# Nanobody substitutions against a DUF493 domain-containing protein

The target was a DUF493 domain-containing protein from Sphingobacteriaceae.

Target sequence: MSELNNNINIEDIQDGDNNKDFYTNFREKLIAVEKFPSLYKFKFIVKADLEKIAQVKQVFTHASTKYAEKESSGGKYKSITVETFVNNADEVIDYYKEVSKIESVIML

Starting nanobody, numbered sequentially along the chain: QLQLVESGGGLVQAGGSMRLSCAASRNIEFLLMGWHRQAPGKQRELVAKIAVNGFKLADSVKGRFTISRDNTKNTVYLQMNSLKVEDTAVYYCAAMDFEEGERYWGQGTQVTVSS

Folding the sequences together gives this model.
Amino acid sequence: MSELNNNINIEDIQDGDNNKDFYTNFREKLIAVEKFPSLYKFKFIVKADLEKIAQVKQVFTHASTKYAEKESSGGKYKSITVETFVNNADEVIDYYKEVSKIESVIML
Amino acid sequence: QLQLVESGGGLVQAGGSMRLSCAASRNIEFLLMGWHRQAPGKQRELVAKIAVNGFKLADSVKGRFTISRDNTKNTVYLQMNSLKVEDTAVYYCAAMDFEEGERYWGQGTQVTVSS
Repeated sequence: MSELNNNINIEDIQDGDNNKDFYTNFREKLIAVEKFPSLYKFKFIVKADLEKIAQVKQVFTHASTKYAEKESSGGKYKSITVETFVNNADEVIDYYKEVSKIESVIML
Repeated sequence: QLQLVESGGGLVQAGGSMRLSCAASRNIEFLLMGWHRQAPGKQRELVAKIAVNGFKLADSVKGRFTISRDNTKNTVYLQMNSLKVEDTAVYYCAAMDFEEGERYWGQGTQVTVSS
């Protein structure tokens, strides 16, 4: 790669490297820092592509759900902030697992 | 403005292990964090990056390096095992803020692997 700004590519995040305990560790961190039930805020980075944006939104069906979208870095990507009610850490993880089925989404 | 400070580098024998830390001056929760390295006479290359849905390692370090983050301490770690002479480089912490379009670099920490 010839440019430093191109060293972090959205597509490369989707390749997990033998980390089957990832969500187990994440669950423990969530329980330690969050008080459930709560409104939980997710942030996703996607290509600025209407299909990808719609796919992310389809995951979140709870009536409390609110979205904020921002165009990022040169217009190539869009940041989607999703705020929704969750009862516990497992619901947060379930949302992350469903979004992870969508290609080329960075979950922040 | 975000400042990144790497630590943990030094001299290590081939086959050994080393852990690098990157301390951030503010909250890193919504930043894409990573490590890059630059060996003498080479271009800077990606070593690892980490998000909530997983991580990516360069092929040359798969099975040997692990990246992790602790958002409560604003810190990212690179655990390096089974080190090889070719891992000798200056290691840089990097952060990407997609909303602001800003990329931040640390000053680097030298890792030297001797045979």

All structures and binding outcomes described here were computed rather than measured.

## Trial 1: A51D

A51D, in CDR2, was predicted to weaken binding relative to the starting design, which remained the reference (the best design so far). A51 had rested against target I13, whereas the variant could not be placed reliably. A carboxylate was probably a poor neighbour for that nonpolar side chain.

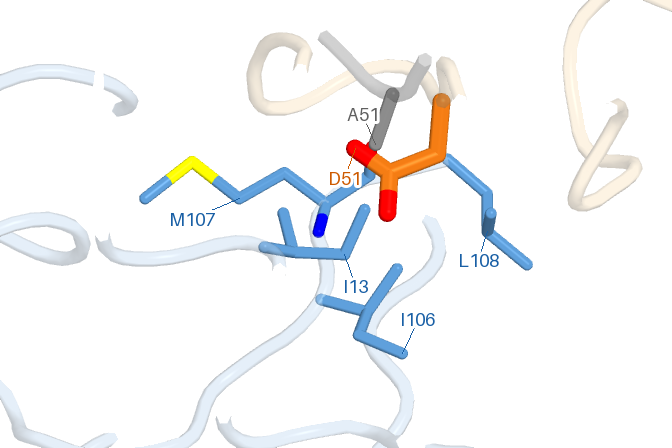
A51D overlaid on the earlier pose, with the old side chain gray, the new one orange, and target I13, I106, M107 and L108 blue. The close-ups each come from a single predicted structure, whose polar contacts are dashed; only those that persist from model to model count as bonds in the text.

## Trial 2: A51W

A51W also gave a predicted loss and was discarded. No dependable pose emerged. Tryptophan is largely nonpolar, so bulk was the likelier problem beside target I13; together, the two trials suggested that position 51 suited a small, uncharged residue.

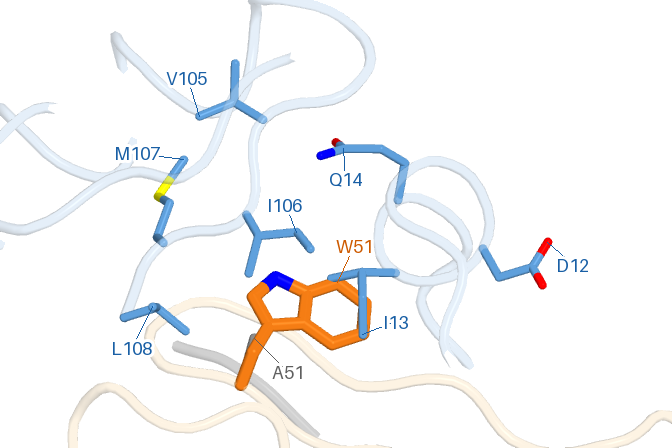
A51W overlaid on the earlier pose, near target D12 to Q14 and V105 to L108.

## Trial 3: V52L+F55Y+L57R

The CDR2 substitutions V52L+F55Y+L57R left predicted binding about the same, and the reference stood. L52 kept valine's contacts with target F26, Y96, M107 and L108 and also reached F22. However, binder positions 55, 57 and 62 all lost their hold on target D17, including the salt bridge from K62. These changes may have offset each other.

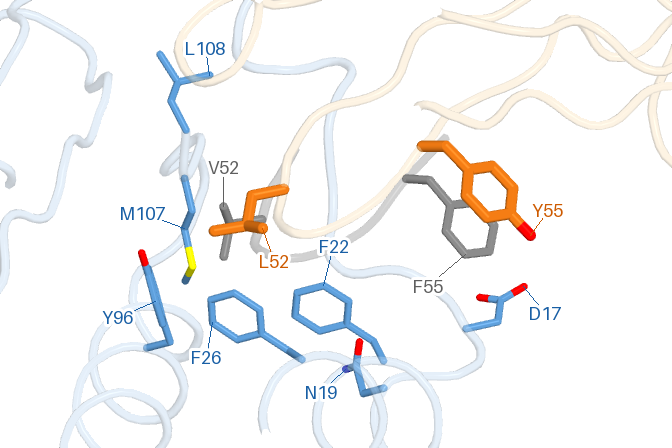
V52L and F55Y with target D17, F22, F26, Y96, M107 and L108.

## Trial 4: F30D+I50L+N53I

F30D+I50L+N53I was predicted to strengthen binding and became the reference. In CDR1, F30 had lain against target K43 and L108; D30 gave up L108 but formed a salt bridge with K43. In CDR2, N53 had touched target M107 and hydrogen-bonded to the V105 backbone. I53 instead packed among target F22, F26, Y96 and M107, pairing its backbone with that of M107. Position 50 made no lasting contact in either form.

The pose shifted, separating binder A51 from target I13 and reducing the packing of binder V52. Placing a nonpolar side chain in an aromatic patch plausibly outweighed these losses, although no substitution was tested alone.

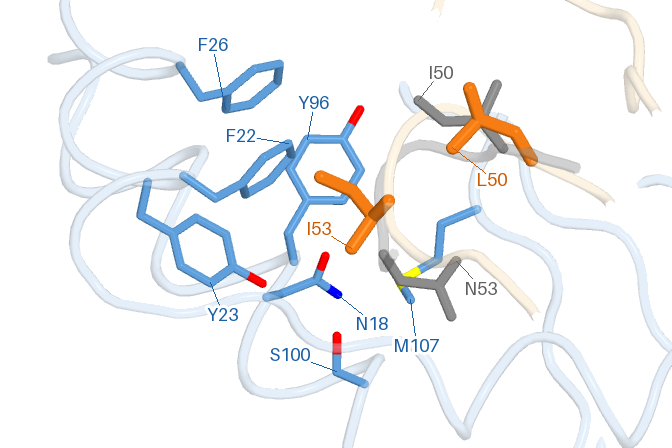
N53I and I50L with target F22, Y23, F26, Y96 and M107.

## Trial 5: E29W+F55Y+E99Q

E29W+F55Y+E99Q produced a large predicted loss and was not kept. In the reference, E29 only grazed target L108, F55 contacted target G16, and E99 in CDR3 made a salt bridge to target K43 and a hydrogen bond to S79. The variant had no reliable pose. Removing a negative charge beside target K43 and K70 may have been costly, but its effect could not be separated from the others.

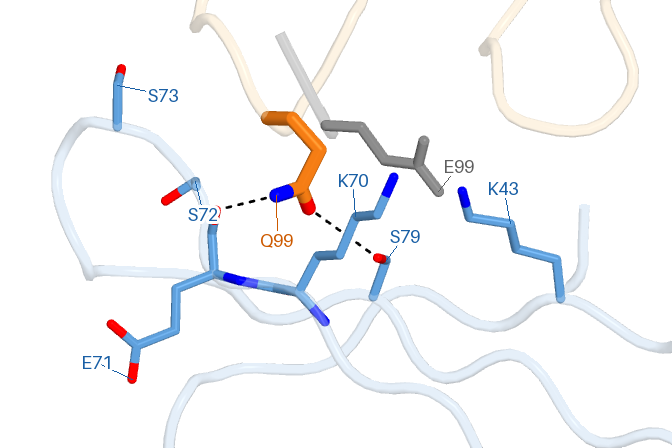
E99Q with target K43, K70, S72, S73 and S79.

## Trial 6: V52L

On its own, V52L brought a predicted gain and was carried forward. Like valine, leucine packed against target F26 and L108 and shared a backbone hydrogen bond with M107. The pose moved, but these unchanged partners did not explain the gain. The neutral result in trial 3 involved other substitutions and a different background, so the benefit may have depended on context.

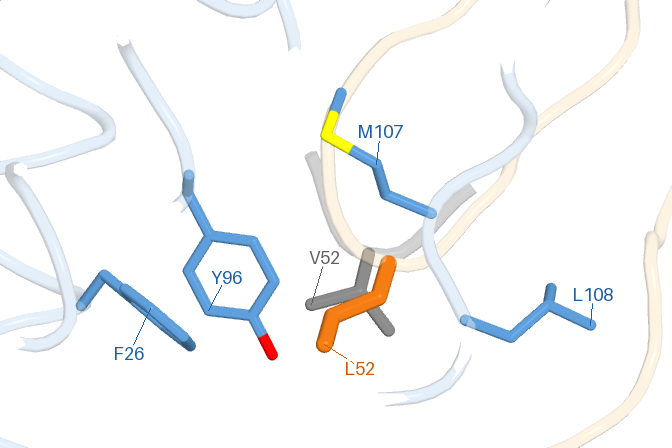
V52L with target F26, Y96, M107 and L108.

## Trial 7: A51D+F55Q+K56N

A51D+F55Q+K56N was predicted to weaken binding greatly, leaving the reference in place. K56 had packed against target D12, while A51 and F55 made only glancing contacts. The variant's placement was uncertain. A51D had already been unfavorable alone and probably contributed again, by bringing charge near the nonpolar target residues I106, M107 and L108.

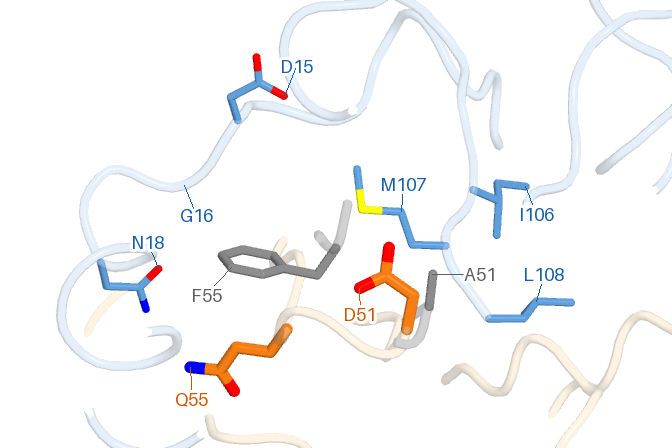
A51D and F55Q with target D15, G16, N18 and I106 to L108.

## Trial 8: L32Y

A large predicted loss followed L32Y, in CDR1, and it was dropped. L32 had sat against target I106, and no credible complex was obtained with tyrosine. The rigid ring and its hydroxyl may not have fitted a space suited to a smaller aliphatic side chain.

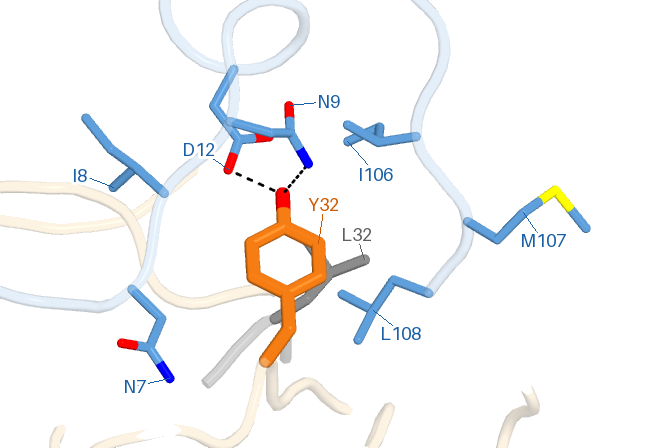
L32Y with target I8, D12, I106, M107 and L108.

## Trial 9: K49Q

K49Q made little difference to predicted binding and was not adopted. K49 had only brushed target L4, N6 and N7; in a shifted pose, Q49 lay against target I8 and I13. The starting design's salt bridge from K49 to target D12 was already absent, which may explain why the charge was dispensable.

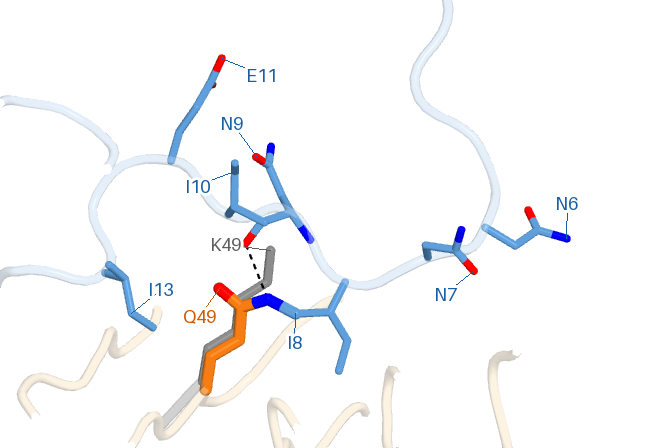
K49Q with target N6, N7, I8 and I13.

## Trial 10: D30R+L52D+F55A

With D30R+L52D+F55A, predicted binding fell sharply, and the reference was retained. The variant could not be positioned with confidence. D30R put a positive charge where aspartate had paired with target K43, and L52D put a negative one where leucine had met target F26 and L108. Either could have been damaging, while F55A removed a ring that only skimmed the target.

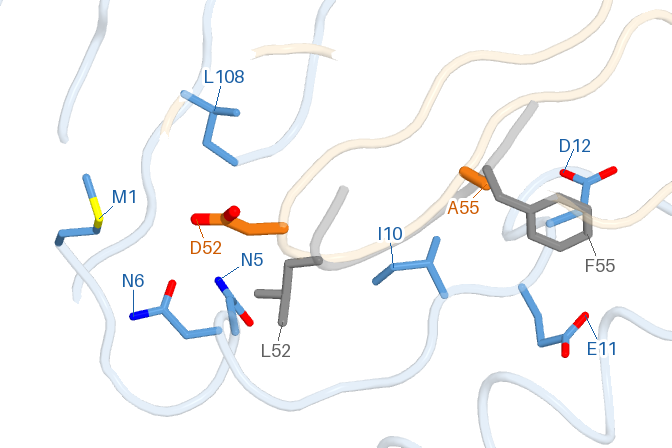
L52D and F55A with target N5, N6, I10, D12 and L108.

## Trial 11: L32W+I53L+F98W

L32W+I53L+F98W was set aside after a large predicted loss. It altered three packing sites and yielded no trustworthy pose: L32 had contacted target I106, I53 the aromatic patch, and F98 target I45, Y77 and I106. All three stayed hydrophobic, which pointed to size or shape. Crowding at position 32 would agree with L32Y, though the individual effects were unresolved.

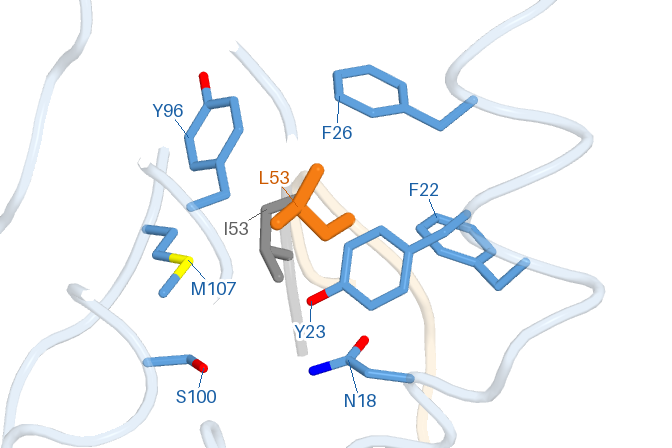
I53L with target F22, Y23, F26, Y96 and M107.

## Trial 12: M96I

Predicted binding was essentially unchanged by M96I, in CDR3, so methionine stayed. M96 had made marginal contact with target S73, whereas I96 packed against target L4. As the pose shifted, binder L32 moved from target I106 to I13, perhaps an even trade between nonpolar partners.

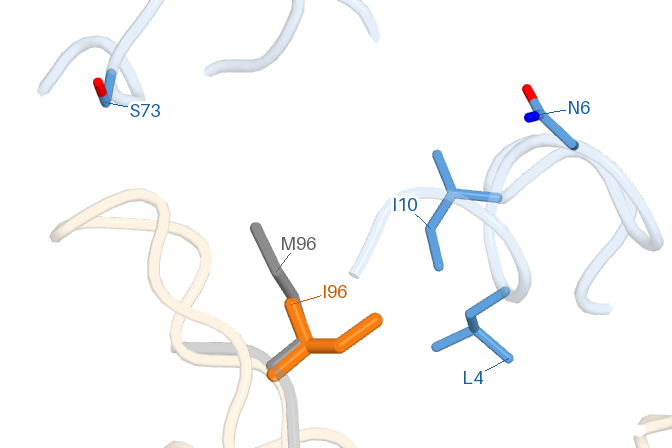
M96I with target L4, N6, I10 and S73.

## Trial 13: I53K

I53K was predicted to weaken binding severely and was rejected. Lysine still touched target F22 and Y23, and added a salt bridge to D15 and a hydrogen bond to N19. It lost target F26, Y96 and M107, however, including the backbone hydrogen bond. In the altered pose, binder L32 and F98 also left target I106. The new polar contacts apparently could not replace isoleucine's fit in the hydrophobic patch.

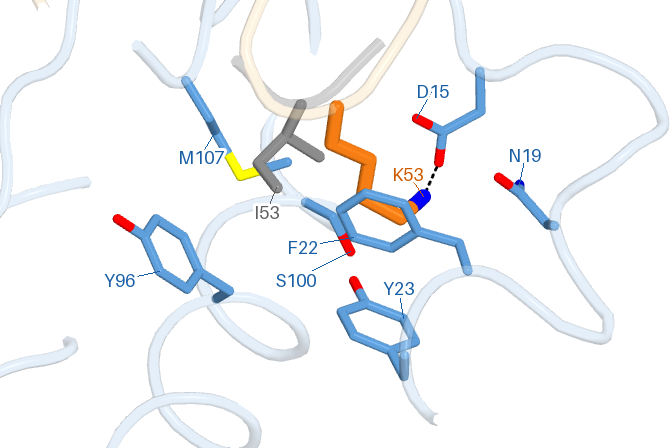
I53K with target D15, N19, F22, Y23, Y96 and M107.

## Trial 14: G101E

G101E, in CDR3, yielded a predicted gain and entered the reference. Glycine had scarcely reached target S73. Glutamate hydrogen-bonded to target S72 and the backbone of G74, G75 and K76, while packing along that loop and against Y77. A carboxylate can accept hydrogen bonds from several backbone amides at once, which probably suited this glycine-rich turn. The pose also shifted, taking binder L32 off target I106 and bringing it and binder K49 onto target I13.

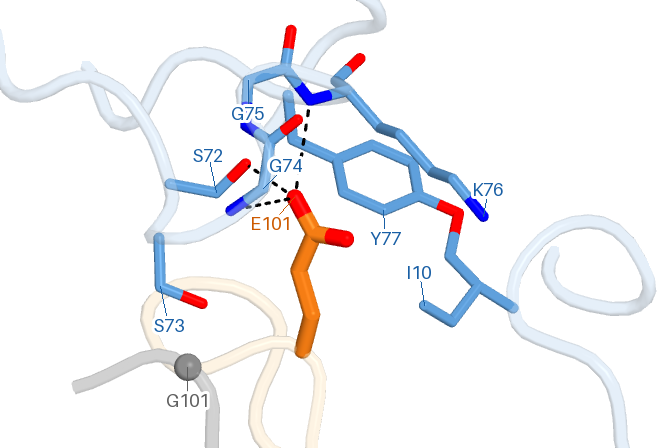
G101E with target S72 to Y77.

## Trial 15: G54K

G54K, in CDR2, resulted in a predicted loss, and glycine was kept. G54 had lightly touched target D17, N18 and F22. Lysine formed a salt bridge with target D15 and leaned on M107, but the neighbouring binder residue I53 lost its backbone hydrogen bond to M107. Glycine's flexibility may have allowed the loop to make that bond.

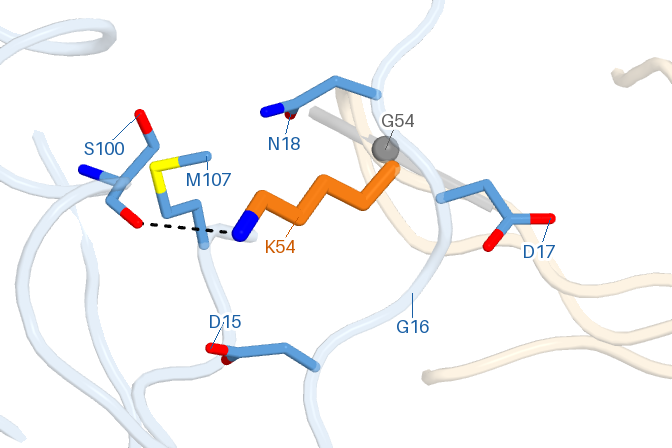
G54K with target D15, D17, N18 and M107.

## Trial 16: D30Y

D30Y was roughly neutral for predicted binding, and the reference kept aspartate. Tyrosine lost the salt bridge but packed against target K43 and L108, as the original phenylalanine had. Aromatic packing and charge pairing seemed to be comparable ways of engaging this site.

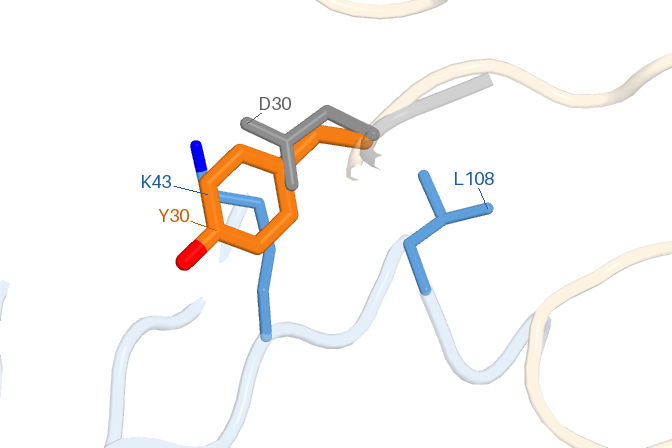
D30Y with target K43 and L108.

## Trial 17: K49E+L52F+F55W

K49E+L52F+F55W was predicted to weaken binding and was not carried forward. E49 lost lysine's contact with target I13, F52 added target Y96 to leucine's partners, and W55 reached target N18. The pose shifted, and binder E99 lost both its hydrogen bond and its packing with target S79. The larger rings may have displaced the binder, or E49 may have been disfavored near the target's acidic N-terminal segment; the trial did not distinguish these possibilities.

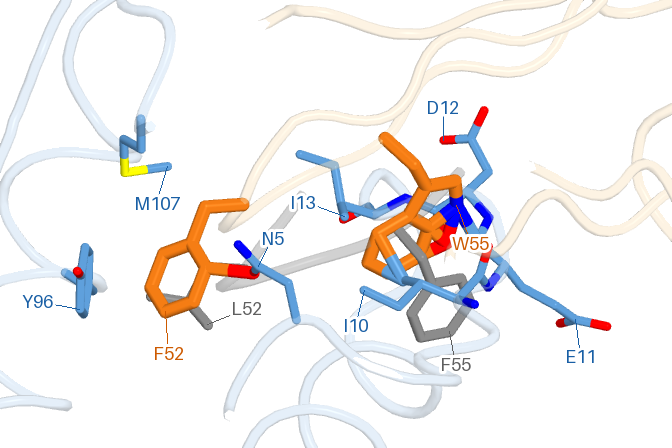
L52F and F55W with target I10, D12, I13, Y96 and M107.

## Final design: F30D+I50L+V52L+N53I+G101E

The best design combined the substitutions of trials 4, 6 and 14. It showed a large predicted gain over the start, with moderate confidence in the modelled interface.

Final sequence: QLQLVESGGGLVQAGGSMRLSCAASRNIEDLLMGWHRQAPGKQRELVAKLALIGFKLADSVKGRFTISRDNTKNTVYLQMNSLKVEDTAVYYCAAMDFEEEERYWGQGTQVTVSS

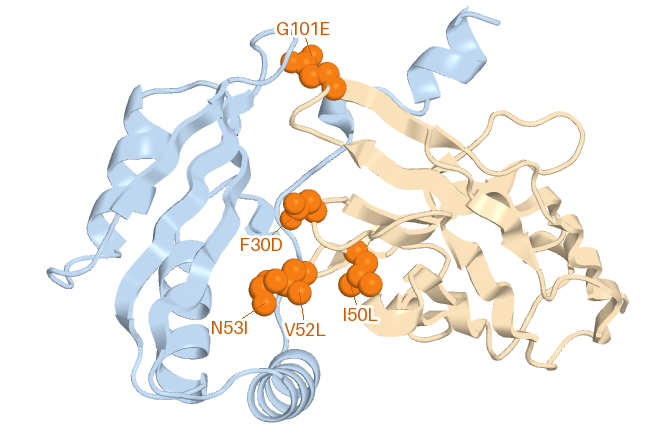
The final complex, with the target pale blue, the binder pale orange and side chains that differ from the start as orange spheres.

## What the predictions favored against this target

The predictions favored a hydrophobic CDR2 tip, with binder L52 and I53 covering target F22, Y23, F26, Y96, M107 and L108, and both making backbone hydrogen bonds to M107. CDR3 supplied a second anchor. There, aromatic F98 lay on target I45, Y77 and I106, acidic E99 paired with target K43 and K70, and E101 hydrogen-bonded to the target loop from S72 to K76. Around these anchors, the binder fared best with leucine at 32 and small residues at 51 and 54. Position 30 accepted aspartate or tyrosine, 49 lysine or glutamine, and 96 methionine or isoleucine.

The predictions disfavored aspartate or tryptophan at binder position 51, an aromatic ring at 32, and lysine at 53 or 54, even when it made a new salt bridge. Charge at 52, arginine at 30 and removal of the charge at 99 also warranted caution, although each was tested only alongside other substitutions.